A protein surface that mixes acids, bases and exposed hydrophobic side chains poses an awkward chemical problem. A binder must cover the nonpolar parts while compensating every polar group it takes out of water, and a charge that suits one residue may repel its neighbour. The largely helical site considered here, on the gliding motility protein GldC from Chitinophagaceae, is such a surface, and the binder is an antibody Fv.

Target sequence: MHKSTISIDVVLDDNKVPDHISWKASDSSADDAQAAKAMMVAFWDSADKSALRMDLWTKDMMVDEMGDFFYQTLSSMSDTLKRATNYGDLAEDLKAFSKTFNEKFRAKQIAENKAD

Starting Fv: VH: QVQLQQSDAELVKPGASVKISCKASGYKNKNYQIHWVKQKPEQGLEWIGYINVEYGRTKYNEKFKGKATLTADKSSSTAYMQLNSLTSEDSAVYFCKMYIFDYWGQGTTLTVSS VL: DIVMTQSQKFMSTSLGNRVSVTCKASQNVNMNVAWFQQKPGQSPKTLIYSADMRASGVPDRFTGSGSGTDFTLTINNVQSEDLAEYFCQQSHSLPYTFGGGTKLEIK

Folding the sequences together gives this model.
Amino acid sequence: MHKSTISIDVVLDDNKVPDHISWKASDSSADDAQAAKAMMVAFWDSADKSALRMDLWTKDMMVDEMGDFFYQTLSSMSDTLKRATNYGDLAEDLKAFSKTFNEKFRAKQIAENKAD
Amino acid sequence: QVQLQQSDAELVKPGASVKISCKASGYKNKNYQIHWVKQKPEQGLEWIGYINVEYGRTKYNEKFKGKATLTADKSSSTAYMQLNSLTSEDSAVYFCKMYIFDYWGQGTTLTVSS
Amino acid sequence: DIVMTQSQKFMSTSLGNRVSVTCKASQNVNMNVAWFQQKPGQSPKTLIYSADMRASGVPDRFTGSGSGTDFTLTINNVQSEDLAEYFCQQSHSLPYTFGGGTKLEIK
Repeated sequence: MHKSTISIDVVLDDNKVPDHISWKASDSSADDAQAAKAMMVAFWDSADKSALRMDLWTKDMMVDEMGDFFYQTLSSMSDTLKRATNYGDLAEDLKAFSKTFNEKFRAKQIAENKAD
Repeated sequence: QVQLQQSDAELVKPGASVKISCKASGYKNKNYQIHWVKQKPEQGLEWIGYINVEYGRTKYNEKFKGKATLTADKSSSTAYMQLNSLTSEDSAVYFCKMYIFDYWGQGTTLTVSS
Repeated sequence: DIVMTQSQKFMSTSLGNRVSVTCKASQNVNMNVAWFQQKPGQSPKTLIYSADMRASGVPDRFTGSGSGTDFTLTINNVQSEDLAEYFCQQSHSLPYTFGGGTKLEIK
């Protein structure tokens, strides 16, 4: 039996907007907390059959960073799905969507930045 | 179109300081980063650091701490890089770049000569 | 710092051929690799982002592949305008670092 602790600190500004996010794992060899500009955490409550989510990001998180964060998260979820279920075809579908999302996100950013 | 316009080439003496500018135009978002990259002749590229133009937050490559200082003027959408205590090793072309997208400045050539 | 190594500094080829430029990271960088093209006297231009995604306006003959530590830029049907230097860059962790570059010559 082994206990592992993950600590997340969120510093809020006067408007209750995250200004800084840091995290640390007790089993990590790193001595210092790690900074993050965004986080997505989900807890599966099997009694209620629902996910409790905590999605936070700092005020200087950029829109294109957010797109990249979503892309990489979706891609990582495909790997997790394969490991957890061994449904390789569904995992590949999710991976393929992550790439489509990334392309569409960038196209939208480019289109929004062209002058009228 | 998004454009990054850098200040003109500089010829300076050792020990002086220089301030290179990078003006962004045509970008709709105010929350963006300007990255600075050094290129010496016949050598690779080195990442110097970035500044978030809206919030003024910076990150530096440790190699350039003390050498480079990044600032920004949000109202004019202009980022600045000051290089201090110049030596011949600082002679290079310096580029500004907007994060992720293919928006590069034209480059600013710095020549440090006695 | 993560070292990005492009083992070939020069490559020579003929029009219409296929060439591959390689880049090796000193540690895992996932898919956080970009490829840039730089012609003499010009700023770099992004060809590939996220290891295998083509930037807007980049011809289909440019493809990126790889993940983790080994990355490849492939140029199919080489054209005369592909005479340039090619750099990889990792954006996985600070400081961001570039490969040393590969100059492509066309005979």

The prefixes H: and L: mark the heavy and light chains, and target residues have none. Numbering is sequential along each chain and follows no antibody convention. All structures and binding outcomes are computed predictions, with no affinity measurements behind them. Each design is made from the running best and compared with it, beginning with the starting Fv.

## Design 1: H:N31Y and L:D52E

With H:N31Y in CDR-H1 and L:D52E in CDR-L2, predicted binding is much weaker. Originally, H:N31 hydrogen-bonds to the M61 backbone and rests against M62, while L:D52 forms a salt bridge with K99. The variant cannot be placed confidently on the target. Either a bulky ring or a longer acid could upset these contacts, and the pair leaves the cause open.

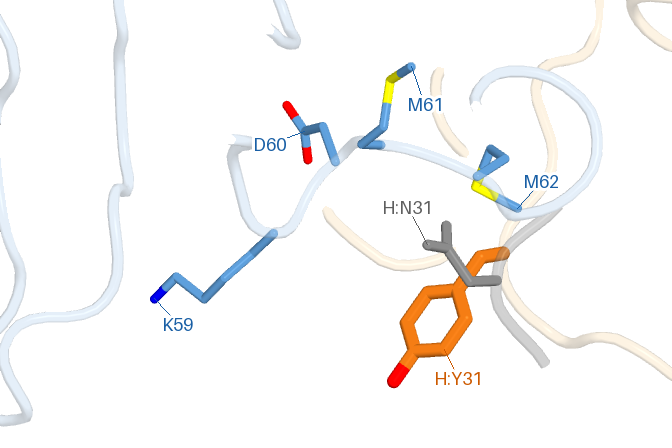
H:N31Y near K59, D60, M61 and M62, with the old side chain gray, the new one orange and target residues blue. Throughout, dashed lines are the polar contacts of just the one model drawn; only those that persist from model to model count as bonds in the text.

## Design 2: L:S50W

The CDR-L2 substitution L:S50W leaves predicted binding essentially unchanged. Serine only grazes Y71 and N102, whereas tryptophan lies against Y71 and Q72 and hydrogen-bonds to Y71. Nearby, L:Y49 gains a hydrogen bond to N102, but L:N32 loses its bond to Q72. Gains and losses may cancel, and the starting Fv remains the running best.

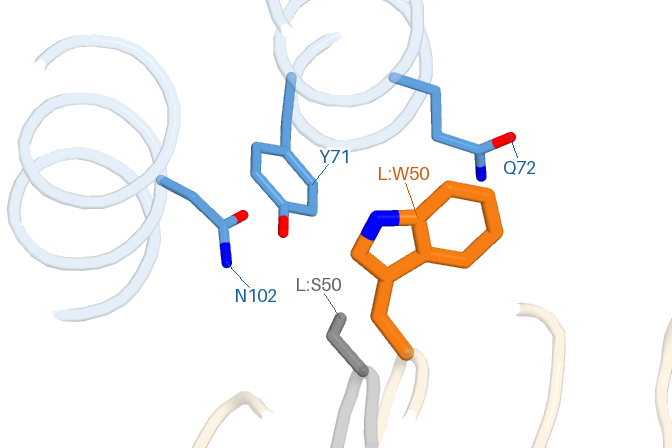
L:S50W with Y71, Q72 and N102.

## Design 3: H:I100R

H:I100R, in CDR-H3, is predicted to boost binding. Isoleucine contacts D64 and R106. Arginine keeps D64, extends to D68, hydrogen-bonds to N102 and makes a backbone hydrogen bond with R106; L:S50 also gains a bond to N102. A long, positive hydrogen-bond donor plausibly suits this acidic patch well enough to offset the nearby charge of R106. This design becomes the running best.

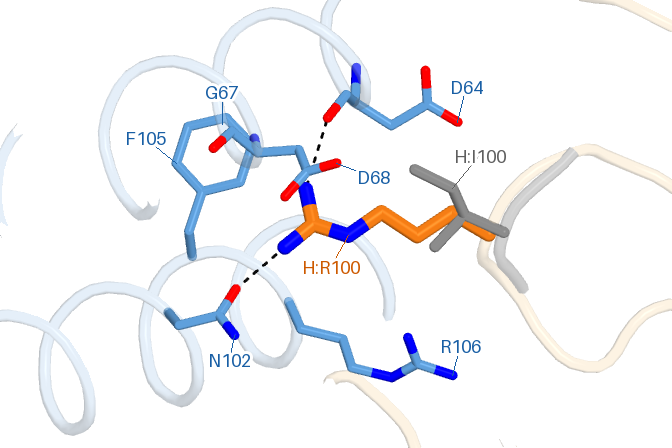
H:I100R among D64, G67, D68, N102, F105 and R106.

## Design 4: L:Y49R

The framework substitution L:Y49R is far inferior by the score. Tyrosine lies against R106, and with arginine no reliable complex emerges. Exchanging an aromatic partner for a second positive charge probably both removes packing and adds repulsion, so tyrosine stays.

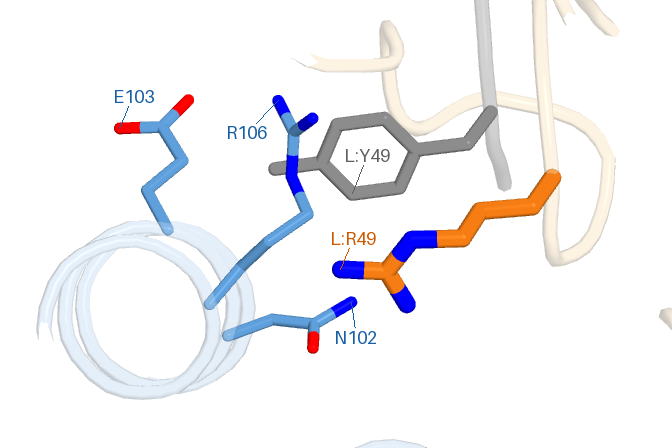
L:Y49R beside N102, E103 and R106.

## Design 5: H:Q33V and H:R100Y

Combining H:Q33V in CDR-H1 with H:R100Y is predicted to diminish binding sharply. Valine touches M62, as glutamine does. Tyrosine spreads across M62, D64, E65 and D68 but lacks the arginine's charge and its bonds to N102 and R106. H:Y99 also loses contact with M62 and E65, and H:K28 its backbone bond to N113. Lost polar pairing is a plausible cause, though neither substitution is isolated.

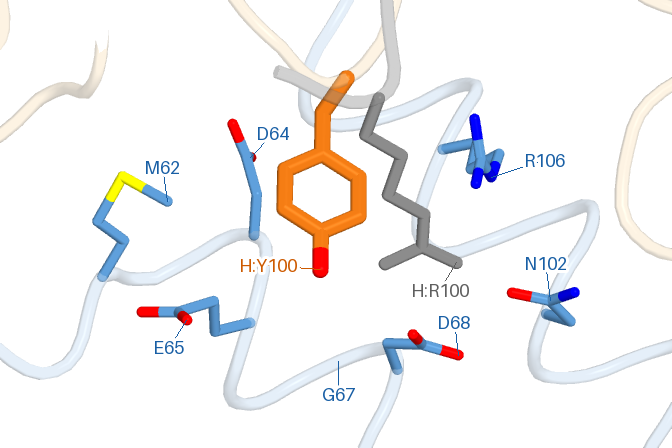
H:R100Y with M62, D64, E65, G67, D68, N102 and R106.

## Design 6: L:M53Q

After L:M53Q in CDR-L2, predicted binding is about the same. Methionine leans on K99 and E103. Glutamine gives up E103, stays against K99, and hydrogen-bonds to the K99 backbone and to N102. These bonds may only repay the cost of taking an amide out of water. The running best retains methionine.

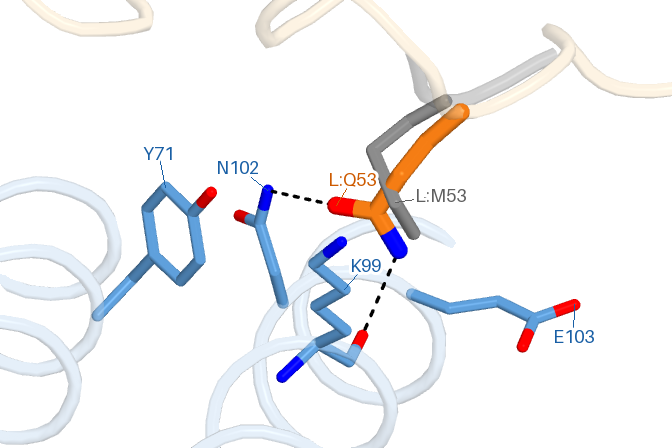
L:M53Q near Y71, K99, N102 and E103.

## Design 7: H:N31R and H:F101L

Predicted binding is far weaker when H:N31R accompanies H:F101L in CDR-H3. In the running best, H:N31 fits against D60 and M62 and bonds to the M61 backbone, while H:F101 contacts D64, Q109 and I110. The variant has no dependable binding geometry. Both designs that collapse with a paired change at H:N31 lose its small amide, which casts suspicion on that position without settling the matter.

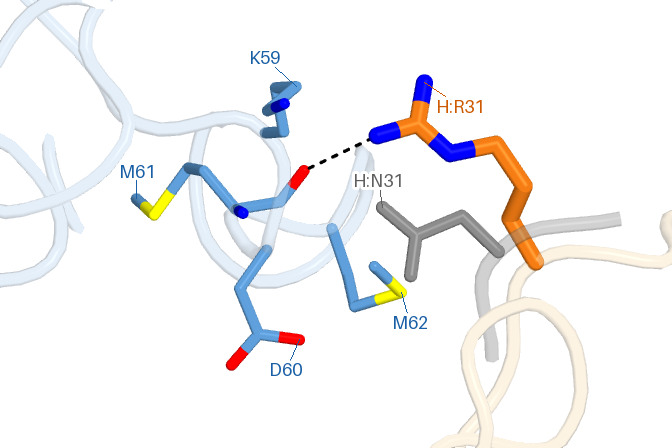
H:N31R beside K59, D60, M61 and M62.

## Design 8: H:Q33Y

On its own, H:Q33Y is predicted to diminish binding greatly. Glutamine sits against M62, whereas the tyrosine variant yields no trustworthy complex. Aromatic rings often pack well on methionine, but this position may lack room for one.

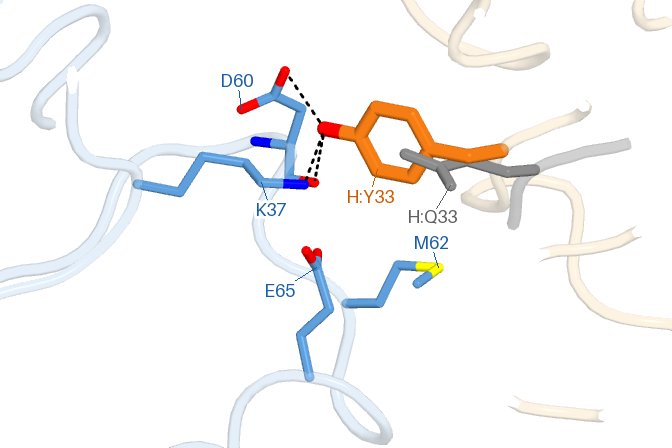
H:Q33Y with K37, D60, M62 and E65.

## Design 9: H:Y99H

H:Y99H, in CDR-H3, is inferior by the score. Tyrosine covers M62, D64 and E65; histidine keeps the first two and hydrogen-bonds to D64. Elsewhere, bonds disappear between H:Y55 and the K59 backbone, L:N32 and Q72, and L:S50 and N102. The larger ring may help seat the whole Fv, and it is retained.

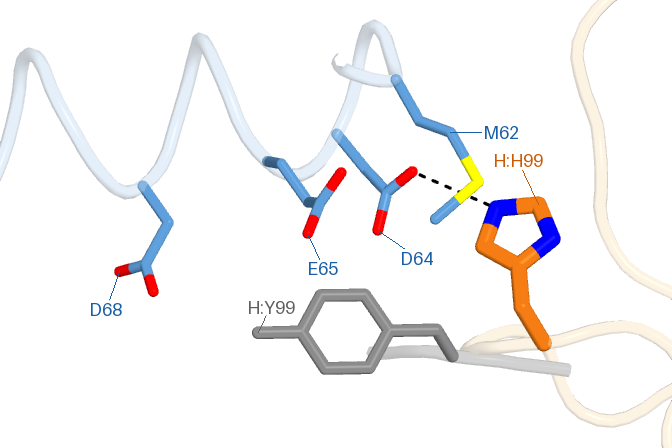
H:Y99H near M62, D64, E65 and D68.

## Design 10: H:Q33E

Predicted binding is stronger with H:Q33E. Glutamate preserves the contact with M62 and adds a salt bridge to K37, which apparently outweighs its proximity to E65. Unlike valine or tyrosine, it keeps almost exactly the shape of glutamine, so it can supply charge with little rearrangement. It joins H:R100 in the new running best.

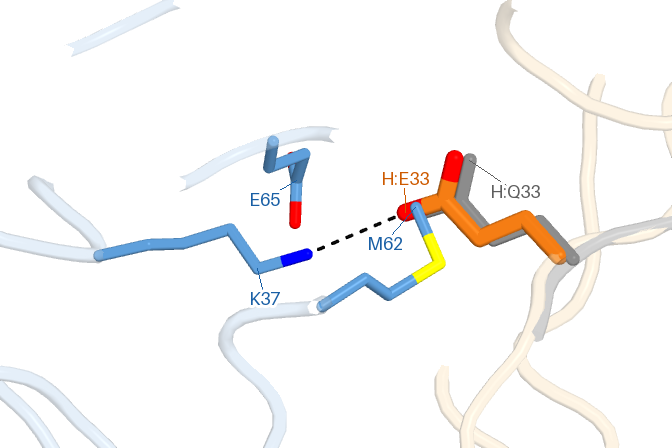
H:Q33E with K37, M62 and E65.

## Design 11: H:F101L and L:M53Q

Together, H:F101L and L:M53Q are superior by the score. Phenylalanine contacts D64, R106 and Q109, while leucine touches only Q109, and H:R100 no longer lies close to the like charge of R106. Glutamine trades the methionine's E103 contact for hydrogen bonds to N102 and the K99 backbone.

Since L:M53Q is neutral in design 6, the gain may come from leucine or from the combination, but the background differs and neither can claim it alone. Both are carried forward. Leucine's tolerance here adds to the suspicion on H:N31R in design 7.

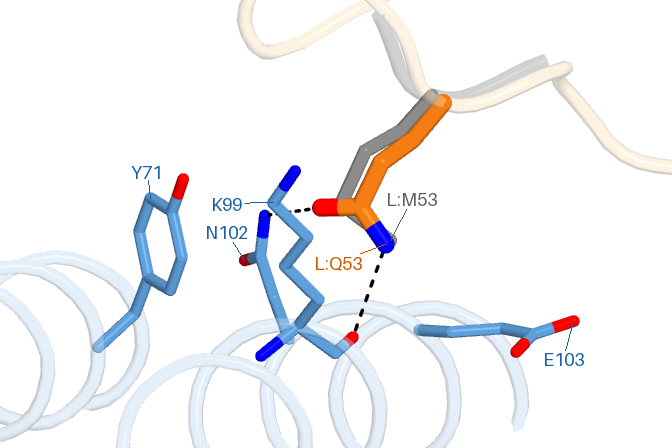
L:M53Q among Y71, K99, N102 and E103.

## Design 12: H:N31F

The single substitution H:N31F is predicted to diminish binding. Asparagine now hydrogen-bonds to the backbones of both K59 and M61 and nestles against D60 and M62. Phenylalanine cannot make those bonds and merely brushes K59 and M62. This loop appears to need a compact amide, consistent with the designs containing tyrosine or arginine here.

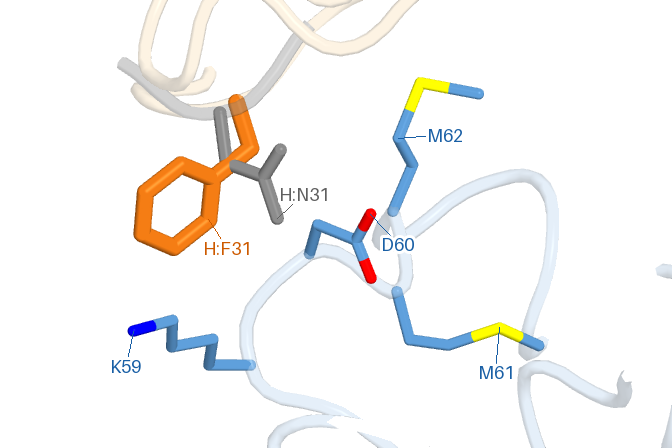
H:N31F near K59, D60, M61 and M62.

## Design 13: H:Y27R

With H:Y27R in CDR-H1, predicted binding is weaker. Tyrosine rests on N113, whereas arginine forms a salt bridge with D64. Although H:Y103 takes up contact with N113, H:K28 loses its hold on E112 and N113, H:R57 loses its bond to the D19 backbone, and H:R100 again nears R106. The new ion pair seems too little return for these disturbances.

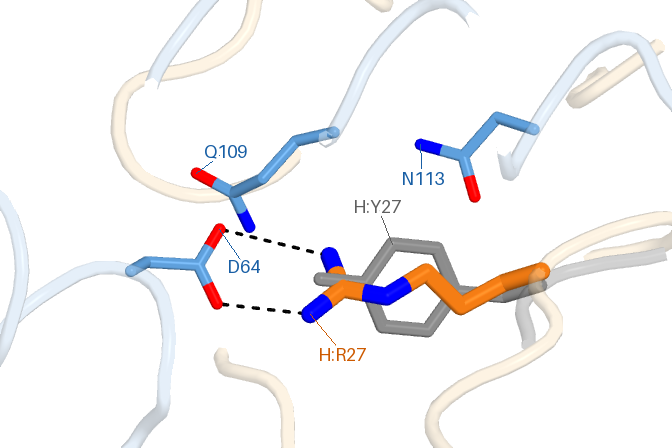
H:Y27R with D64, Q109 and N113.

## Design 14: L:M31Q

L:M31Q, in CDR-L1, is roughly level by the score. Methionine scarcely reaches Y71, and glutamine hydrogen-bonds to K99. Meanwhile, L:N32 loses its bond to Q72 and L:Q53 its packing against N102. This looks like an even exchange, and the substitution is not kept.

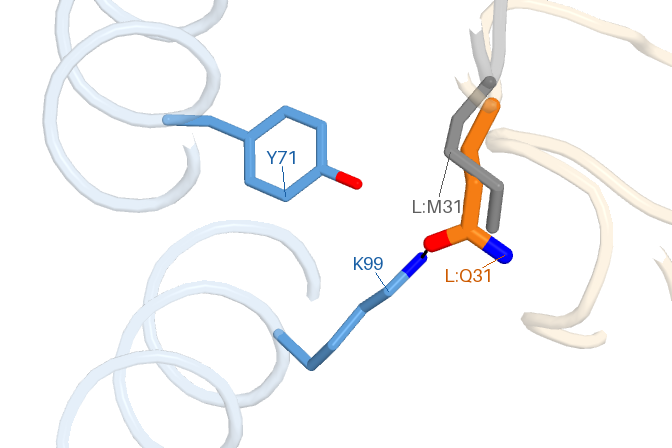
L:M31Q beside Y71 and K99.

## Design 15: H:N29G and H:L101F

Pairing H:N29G in CDR-H1 with the reversion H:L101F is predicted to diminish binding. Asparagine lightly touches V63 and Q109, while glycine makes no lasting contact. Phenylalanine adds D64 to the leucine's Q109 contact, but H:R100 returns to the vicinity of R106 and H:K28 leaves E112. The result fits a preference for leucine, although glycine could also be loosening CDR-H1.

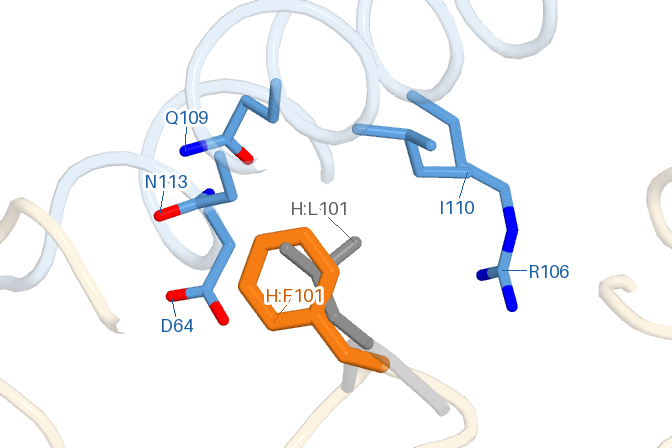
H:L101F with D64, R106, Q109, I110 and N113.

## Design 16: H:Y99R and H:D102Y

The CDR-H3 pair H:Y99R and H:D102Y is inferior by the score. Arginine keeps the tyrosine's contact with E65 and forms salt bridges with D64 and D68, but abandons M62. Position H:102 only skims R106 with either side chain, though tyrosine removes a complementary charge. As with histidine at H:99, new polar contacts may not replace the tyrosine ring, but the two substitutions cannot be separated.

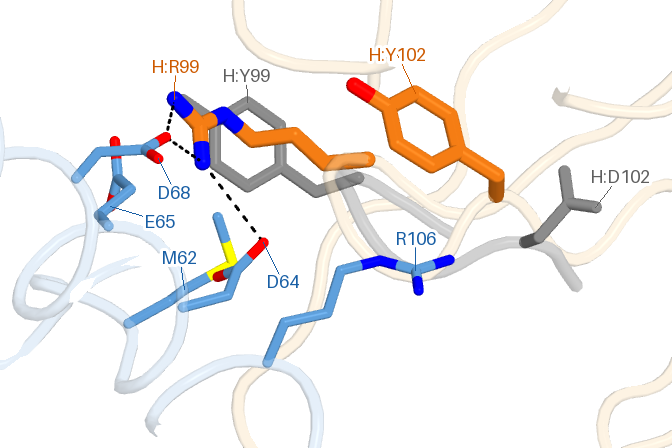
H:Y99R and H:D102Y near M62, D64, E65, D68 and R106.

## Design 17: H:Y55R

Predicted binding is weaker after H:Y55R in CDR-H2. Both side chains lie against K59 and D60, and arginine adds salt bridges to D19 and D60 while approaching the positive charge of K59. H:R57, which already pairs with those acids, loses its bond to the D19 backbone, and H:N31 loses contact with D60. A second arginine probably competes for partners that are already taken.

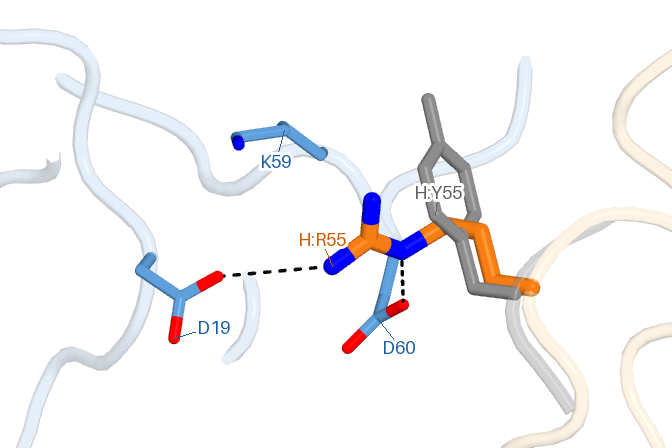
H:Y55R with D19, K59 and D60.

## Design 18: L:S50Y

L:S50Y is predicted to diminish binding. In the running best, serine touches Y71 and hydrogen-bonds to N102; tyrosine keeps only the Y71 contact. H:Y99 gains a bond to D68, but L:N32 loses its bond to Q72, and L:Q53 loses its K99 backbone bond and N102 packing. Tryptophan is neutral on the starting background, so size alone is an incomplete explanation. Tyrosine more likely disrupts a polar network that has since developed.

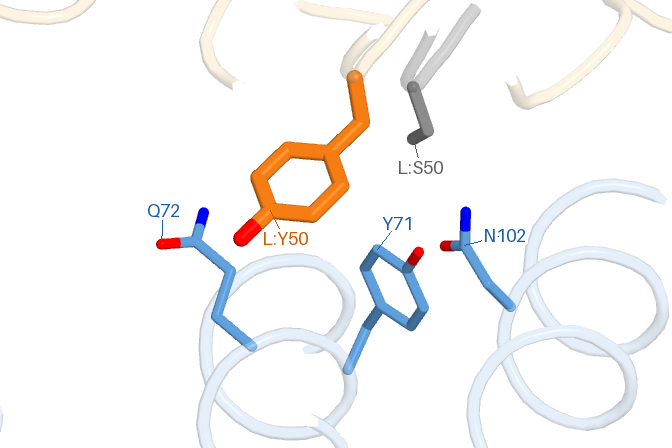
L:S50Y beside Y71, Q72 and N102.

## The resulting interface

The overall best is design 11, carrying H:Q33E, H:I100R, H:F101L and L:M53Q. Its complex is modelled with confidence, and its predicted binding is much stronger than that of the starting Fv.

Final Fv: VH: QVQLQQSDAELVKPGASVKISCKASGYKNKNYEIHWVKQKPEQGLEWIGYINVEYGRTKYNEKFKGKATLTADKSSSTAYMQLNSLTSEDSAVYFCKMYRLDYWGQGTTLTVSS VL: DIVMTQSQKFMSTSLGNRVSVTCKASQNVNMNVAWFQQKPGQSPKTLIYSADQRASGVPDRFTGSGSGTDFTLTINNVQSEDLAEYFCQQSHSLPYTFGGGTKLEIK

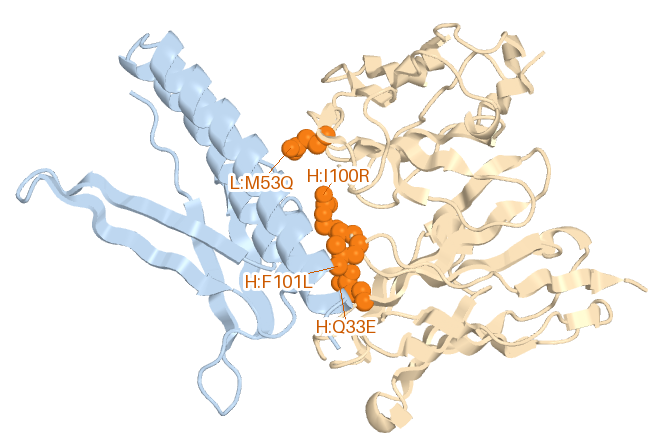
The whole final complex, with the target pale blue, the binder pale orange and side chains that differ from the start shown as orange spheres.

The predictions favor two well-placed charges: arginine at H:100 against D64 and D68, forming a salt bridge with the latter in the final model, and glutamate at H:33 pairing with K37 while touching M62. Around them, they favor asparagine at H:31 for the K59 and M61 backbones, and tyrosines at H:99 over M62 and E65, H:55 against K59 and D60, H:27 on N113 and L:49 on R106.

Across N102 and K99, the preferred arrangement is polar, with serine at L:50 and glutamine at L:53, the latter favored in combination with leucine at H:101 beside Q109. The salt bridges from H:R57 to D19 and D60 and from L:D52 to K99 persist, though their individual worth is untested.

The predictions discourage aromatic rings at H:31 and H:33, tyrosine at L:50, and arginine in place of the interface tyrosines, especially opposite R106. On this surface, they favor a new salt bridge or hydrogen bond chiefly when it leaves the surrounding packing and backbone bonds intact.